The binder covers a patch on a HEPN domain-containing protein from Pseudomonadota, made up of a β-strand, the loops around it and parts of nearby helices.

Target: MGIKGETCIGFLESSQEFLLSAELVLNKTHGVFLPAYFLLGRSIELSLKAFLLHRGLPIKELRKKKYGHNLVTLLNESLNKGIEKEIAINNVEKGVIELLSYDYADKRFEYRITGGQYCLPLIDVTCEIAKKLAFMDLNNLCYPD

Starting binder: MKEFKPVSKAPYNIDDISKDTVVLVKMKGDKVVERITVPREDVAYQIATIDEDGNMTVRLVGPNGEVLGVEQ

Every structure and binding outcome here is a computational estimate, and none has been measured. Each step edits the reference, meaning the best design so far, and is compared with it. Residues belong to the binder unless marked as the target's.

## Step 1: Positions 27, 40 and 63

M27->R, R40->H and P63->K are a large predicted gain for binding. The starting binder has no reliable placement, whereas this one docks, with loop residue H40 lying against target L122 and D124 and hydrogen bonding to the aspartate. R27 and K63 make no lasting contact. Histidine is the likeliest contributor, though no variant isolates it. All three edits enter the reference.

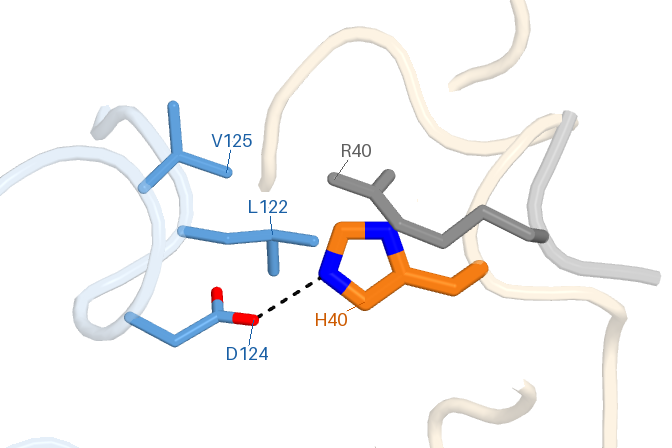
R40->H near target L122, D124 and V125, with the old side chain gray, the new one orange and target residues blue. These views use one predicted model apiece and draw its polar contacts as dashes; the discussion ignores those that don't recur across predictions.

## Step 2: Positions 14 and 48

All told, the I14->L, A48->G variant is predicted to bind much more weakly. In the reference, both positions form backbone hydrogen bonds: 14, in the first strand, with target G31, and 48, in the fourth, with target Y118. The variant cannot be placed reliably. Glycine's flexibility may loosen the strand pairing, though leucine could also be responsible.

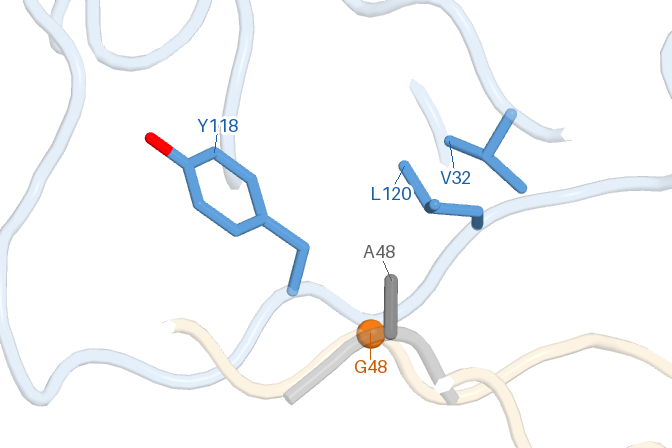
A48->G near target V32, Y118 and L120.

## Step 3: Positions 13, 43 and 48

Modeled here are N13->E, V43->I and A48->V, which appear to impair binding severely. V48 keeps its backbone bond and adds packing on target V32 and L120, while I43 still meets target L122. However, E13 loses asparagine's contact with target G31 and its hydrogen bond to the target's V32 backbone. I14 and I17 also let go, so the first strand's detachment may outweigh the added packing.

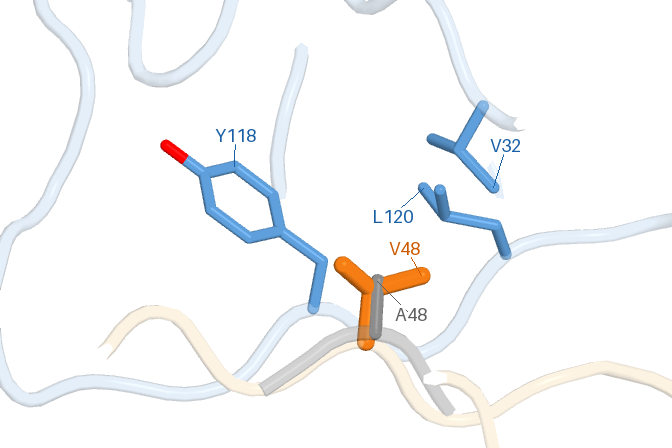
A48->V beside target V32, Y118 and L120.

## Step 4: Positions 40 and 46

Versus the reference, H40->R with Q46->E is expected to bind far worse. R40 forms a salt bridge with target D124 but gives up histidine's packing. E46 retains the backbone bond to target L120, yet loses glutamine's packing there and its hydrogen bonds to target Y37 and the target's P121 backbone. Unlike glutamine, a charged glutamate cannot donate to a carbonyl. N13 and I14 lose bonds too.

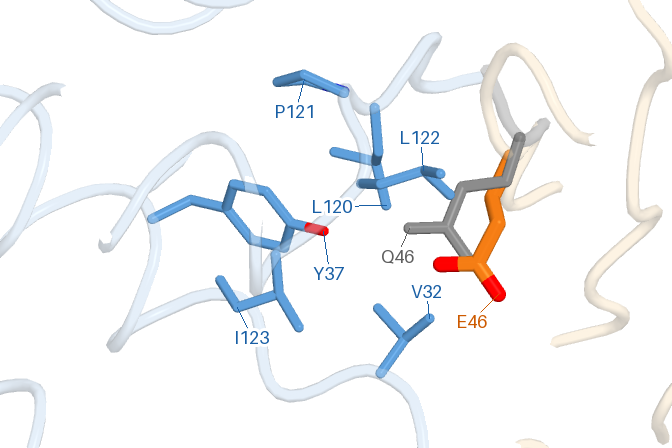
Q46->E among target Y37, L120, P121 and L122.

## Step 5: Positions 17, 46 and 47

I17->F, Q46->F and I47->V are a heavy predicted loss for binding. Previously I17 rested on target D124, Q46 on target L120 and I47 on target Q117; now no dependable complex emerges. The aromatic rings may be too bulky, but the individual effects cannot be separated.

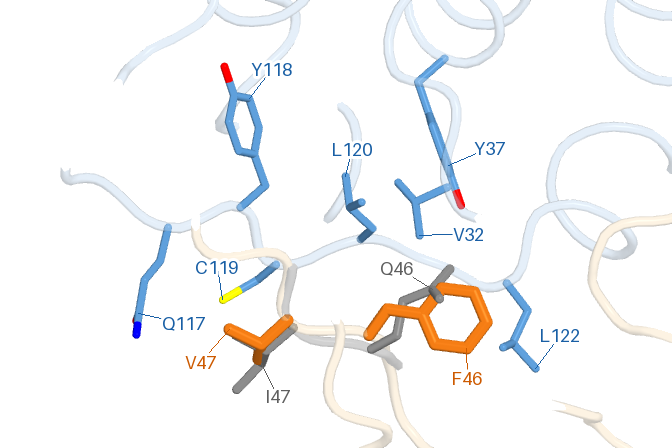
Q46->F and I47->V near target Y37, Q117 and L120.

## Step 6: Positions 46 and 49

Overall, the Q46->N, T49->F variant binds far more weakly in the model, and its docking is uncertain. Asparagine keeps the amide but may be too short to reach target Y37 and P121. Phenylalanine puts a large ring where a small, strand-favoring threonine lay against target Q117.

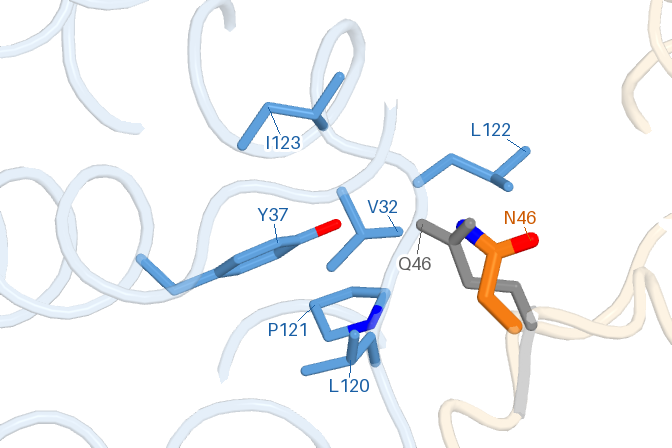
Q46->N near target Y37, L120 and P121.

## Step 7: Positions 13, 40 and 43

This model carries N13->Y, H40->K and V43->I, which appear to weaken binding sharply. K40 forms a salt bridge with target D124, and K40, I43 and now Q46 all touch target L122. Yet Y13 finds no stable partner, and I14 and I17 disengage. As in step 4, the charge pair seems unable to offset losses along the first strand.

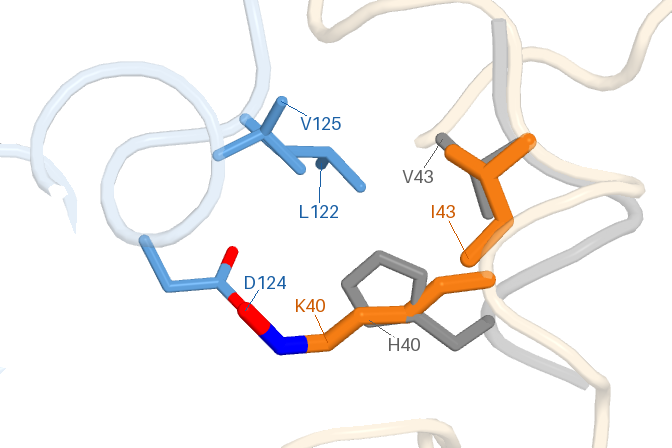
H40->K and V43->I beside target L122, D124 and V125.

## Step 8: Positions 12 and 46

Against the reference, Y12->F with Q46->V is predicted to bind better. V46 gives up glutamine's side-chain hydrogen bonds, keeps the backbone bond to target L120, and packs on both target L120 and L122. A compact, strand-favoring hydrophobe plausibly suits these leucines. I14 loses its packing on target G31. Loop position 12 has no persistent contact either way, though an indirect contribution remains possible. Both edits join the reference.

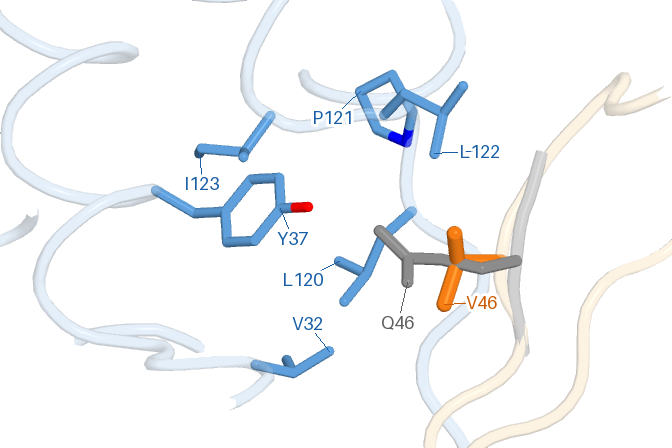
Q46->V near target Y37, L120 and L122.

## Step 9: Positions 45, 49 and 51

Y45->A, T49->G and D51->N are a major computed loss for binding. Shrinking these fourth-strand residues removes tyrosine's packing on target L99 and C119, and threonine's packing and hydrogen bond with target Q117. Position 51 stays peripheral. I47 gains contact with target C119, but N13 and I14 lose their bonds. The pairing strand probably needs side-chain support.

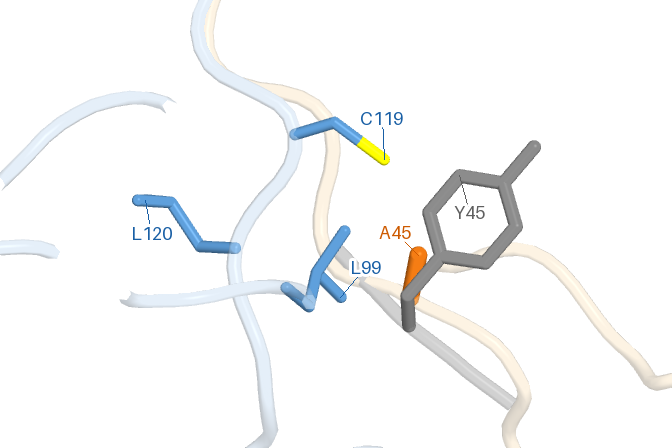
Y45->A near target L99, C119 and L120.

## Step 10: Positions 2 and 13

Taken together, K2->L and N13->S give much weaker predicted binding. Position 2, in a loop, engages the target in neither design. Serine loses asparagine's contacts with target G31 and V32, and I14's backbone bond goes too. Asparagine's particular length and amide may help anchor this strand.

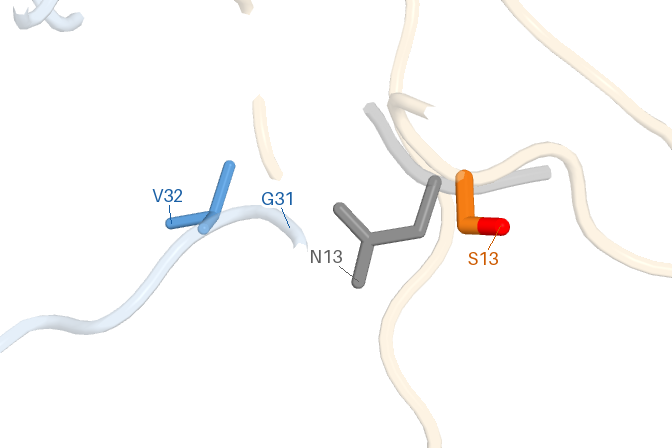
N13->S beside target G31 and V32.

## Step 11: Positions 7, 23 and 25

The model with V7->N, V23->T and V25->L suggests greatly impaired binding. None of these loop and second-strand positions holds the target before or after, yet V46 loses its packing on target L122 and I50 its packing on target T114. Direct contacts do not explain this; the binder's own fold may be disturbed.

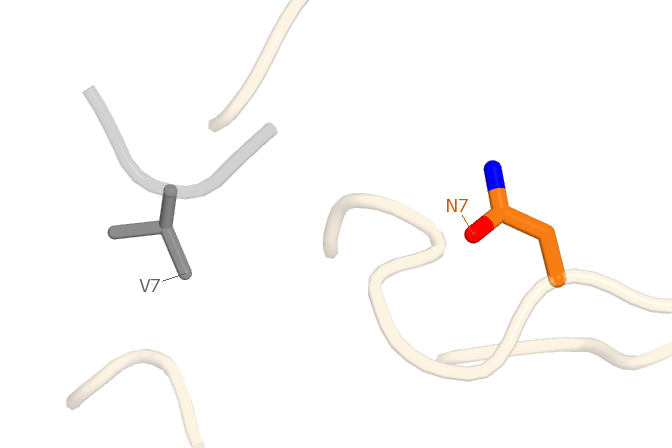
V7->N, with the old binder overlaid on the new pose and no target residue near enough to draw.

## Step 12: Positions 14, 51 and 52

Compared with the reference, I14->Q, D51->S and E52->A are expected to bind worse. Positions 51 and 52 only graze the target around G115, before and after. Q14 loses the backbone bond to target G31 and the binder shifts. New contacts from P11, F12 and N13 to target E23, D124 and H30, respectively, apparently fail to replace N13's old bond and Y45's packing on target L99.

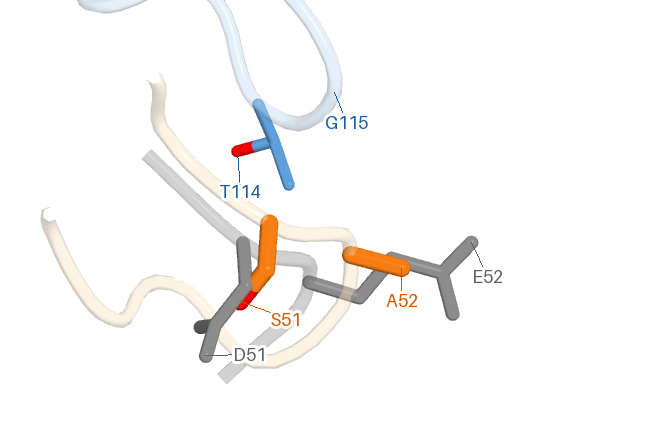
D51->S and E52->A near target T114 and G115.

## Step 13: Positions 13, 49 and 52

N13->I, T49->R and E52->Q are a steep predicted loss for binding. R49 preserves the packing and hydrogen bond with target Q117, and Q52 remains marginal. Isoleucine's side chain cannot hydrogen bond, and position 13 releases target G31 and V32, which seems the likelier cause. V46 also slips off target L122.

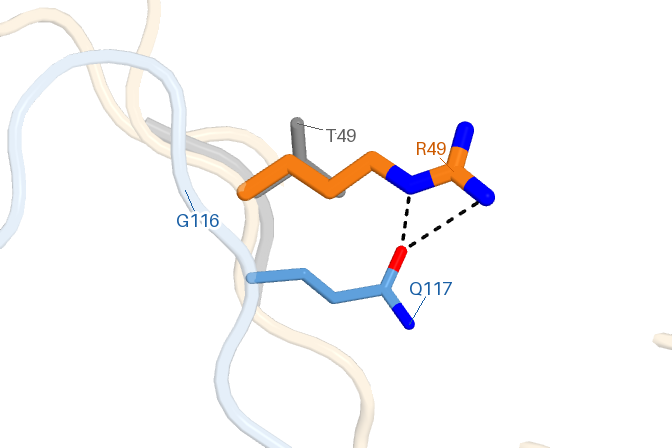
T49->R beside target G116 and Q117.

## Step 14: Positions 40, 46 and 50

In sum, the H40->L, V46->M, I50->Q variant is modeled as binding far more weakly, with no trustworthy pose. I50 had packed on target R112, T114 and Y118 while its backbone bonded to target G115 and G116. Polar glutamine may fit that niche poorly. Leucine also removes H40's hydrogen bond to target D124, and methionine is longer and more flexible than V46.

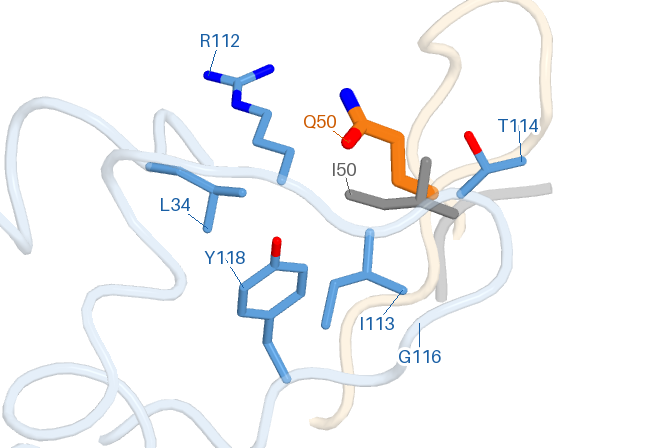
I50->Q among target R112, T114, G116 and Y118.

## Step 15: Positions 40, 45 and 46

Here the model tests H40->S, Y45->R and V46->L, which appear to reduce binding greatly. Small S40 loses target D124 and only brushes target L122. R45 keeps target C119 but loses target L99, and L46 keeps its backbone bond without packing on target L120. The N13 and I14 bonds vanish too. New contacts, I17 with target L122 and K19 with target E128, seem insufficient compensation.

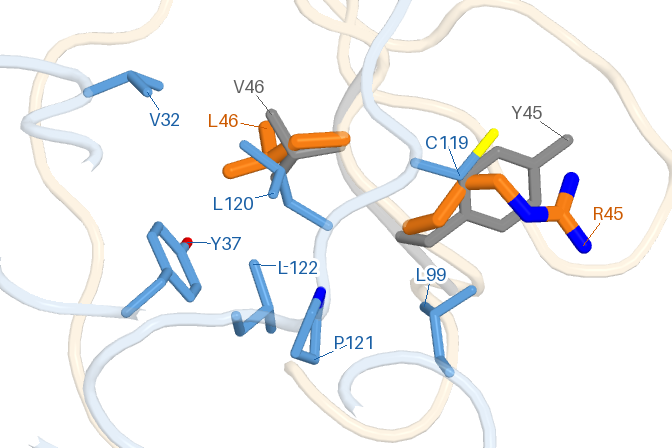
V46->L and Y45->R near target L99, C119, L120 and L122.

## Step 16: Positions 45, 46 and 59

Relative to the reference, Y45->K, V46->T and R59->K should bind far worse, according to the prediction. No convincing placement remains. Lysine replaces the ring on target L99 and C119, while threonine brings a hydroxyl to the target's leucines, probably weakening hydrophobic packing. R59, in the fifth strand, had only skimmed target Q117.

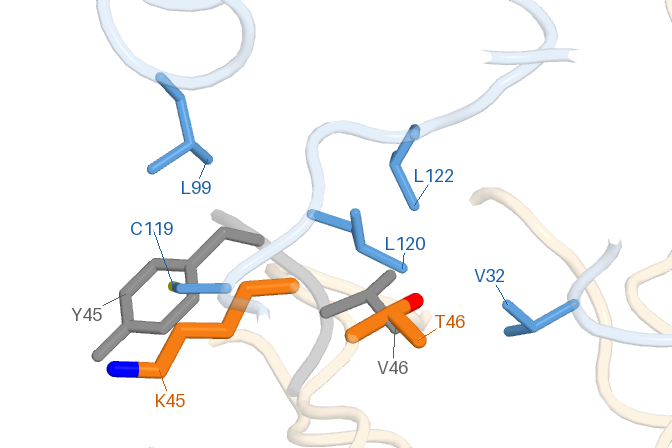
V46->T and Y45->K near target L99, C119, L120 and L122.

## Step 17: Positions 14 and 51

I14->D and D51->Y are a large modeled loss for binding. Tyrosine, like the aspartate before it, hardly reaches target T114 and G115. D14 loses the backbone bond to target G31, the binder moves, and N13 and I17 lose their contacts. Isoleucine may have helped hold the first strand in position.

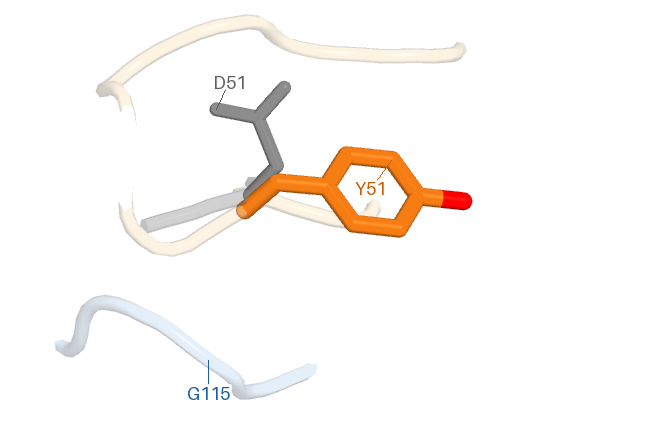
D51->Y near target G115.

## Step 18: Positions 14 and 43

Altogether, the I14->V, V43->M variant is predicted to bind much more weakly. The binder repositions: V14 leaves target G31 for target Q117, and M43 leaves target L122 for target G95, V96 and L99. K9, P11 and F12 find new partners, but N13 and I17 lose theirs. Even hydrophobe-for-hydrophobe swaps can apparently upset this arrangement.

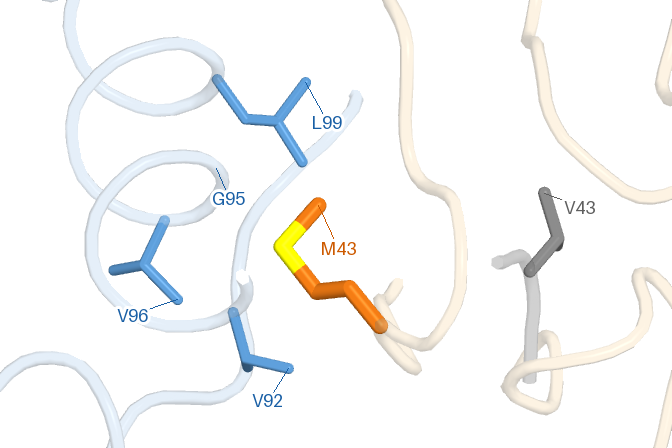
V43->M near target V92, G95, V96 and L99, with the old binder overlaid on the new pose.

## What the predictions favor

The best design comes from step 8 and carries Y12->F, M27->R, R40->H, Q46->V and P63->K. It has a confidently modeled interface and far better predicted binding than the start.

Final binder: MKEFKPVSKAPFNIDDISKDTVVLVKRKGDKVVERITVPHEDVAYVIATIDEDGNMTVRLVGKNGEVLGVEQ

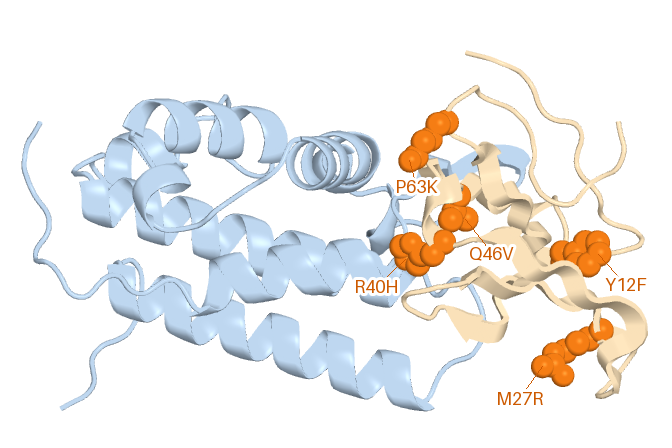
The final complex, with the target pale blue, the binder pale orange and side chains that differ from the start as orange spheres.

The predictions favor a binder strand that pairs with the target's strand through the backbones of V46, A48 and I50. Its side chains supply an aromatic ring at 45 for target L99 and C119, a compact hydrophobe at 46 for target L120 and L122, I47 and a hydrogen-bonding residue at 49 for target Q117, and a branched hydrophobe at 50 against target Y118.

Around that strand, the models prefer histidine at 40, which combines packing with a hydrogen bond to target D124, and asparagine at 13 with isoleucine at 14 to hold the target's G31–V32 loop. I17 rests on target D124, V22 and V43 cover target L122, and M56 and V58 cover target V32.

The predictions argue against replacing N13 or I14, putting glycine in the pairing strand, placing charge at 45 or 46, and trading H40 for a salt bridge. Edits away from the interface are not automatically safe either. Because every step combines edits, these preferences for single positions remain inferences.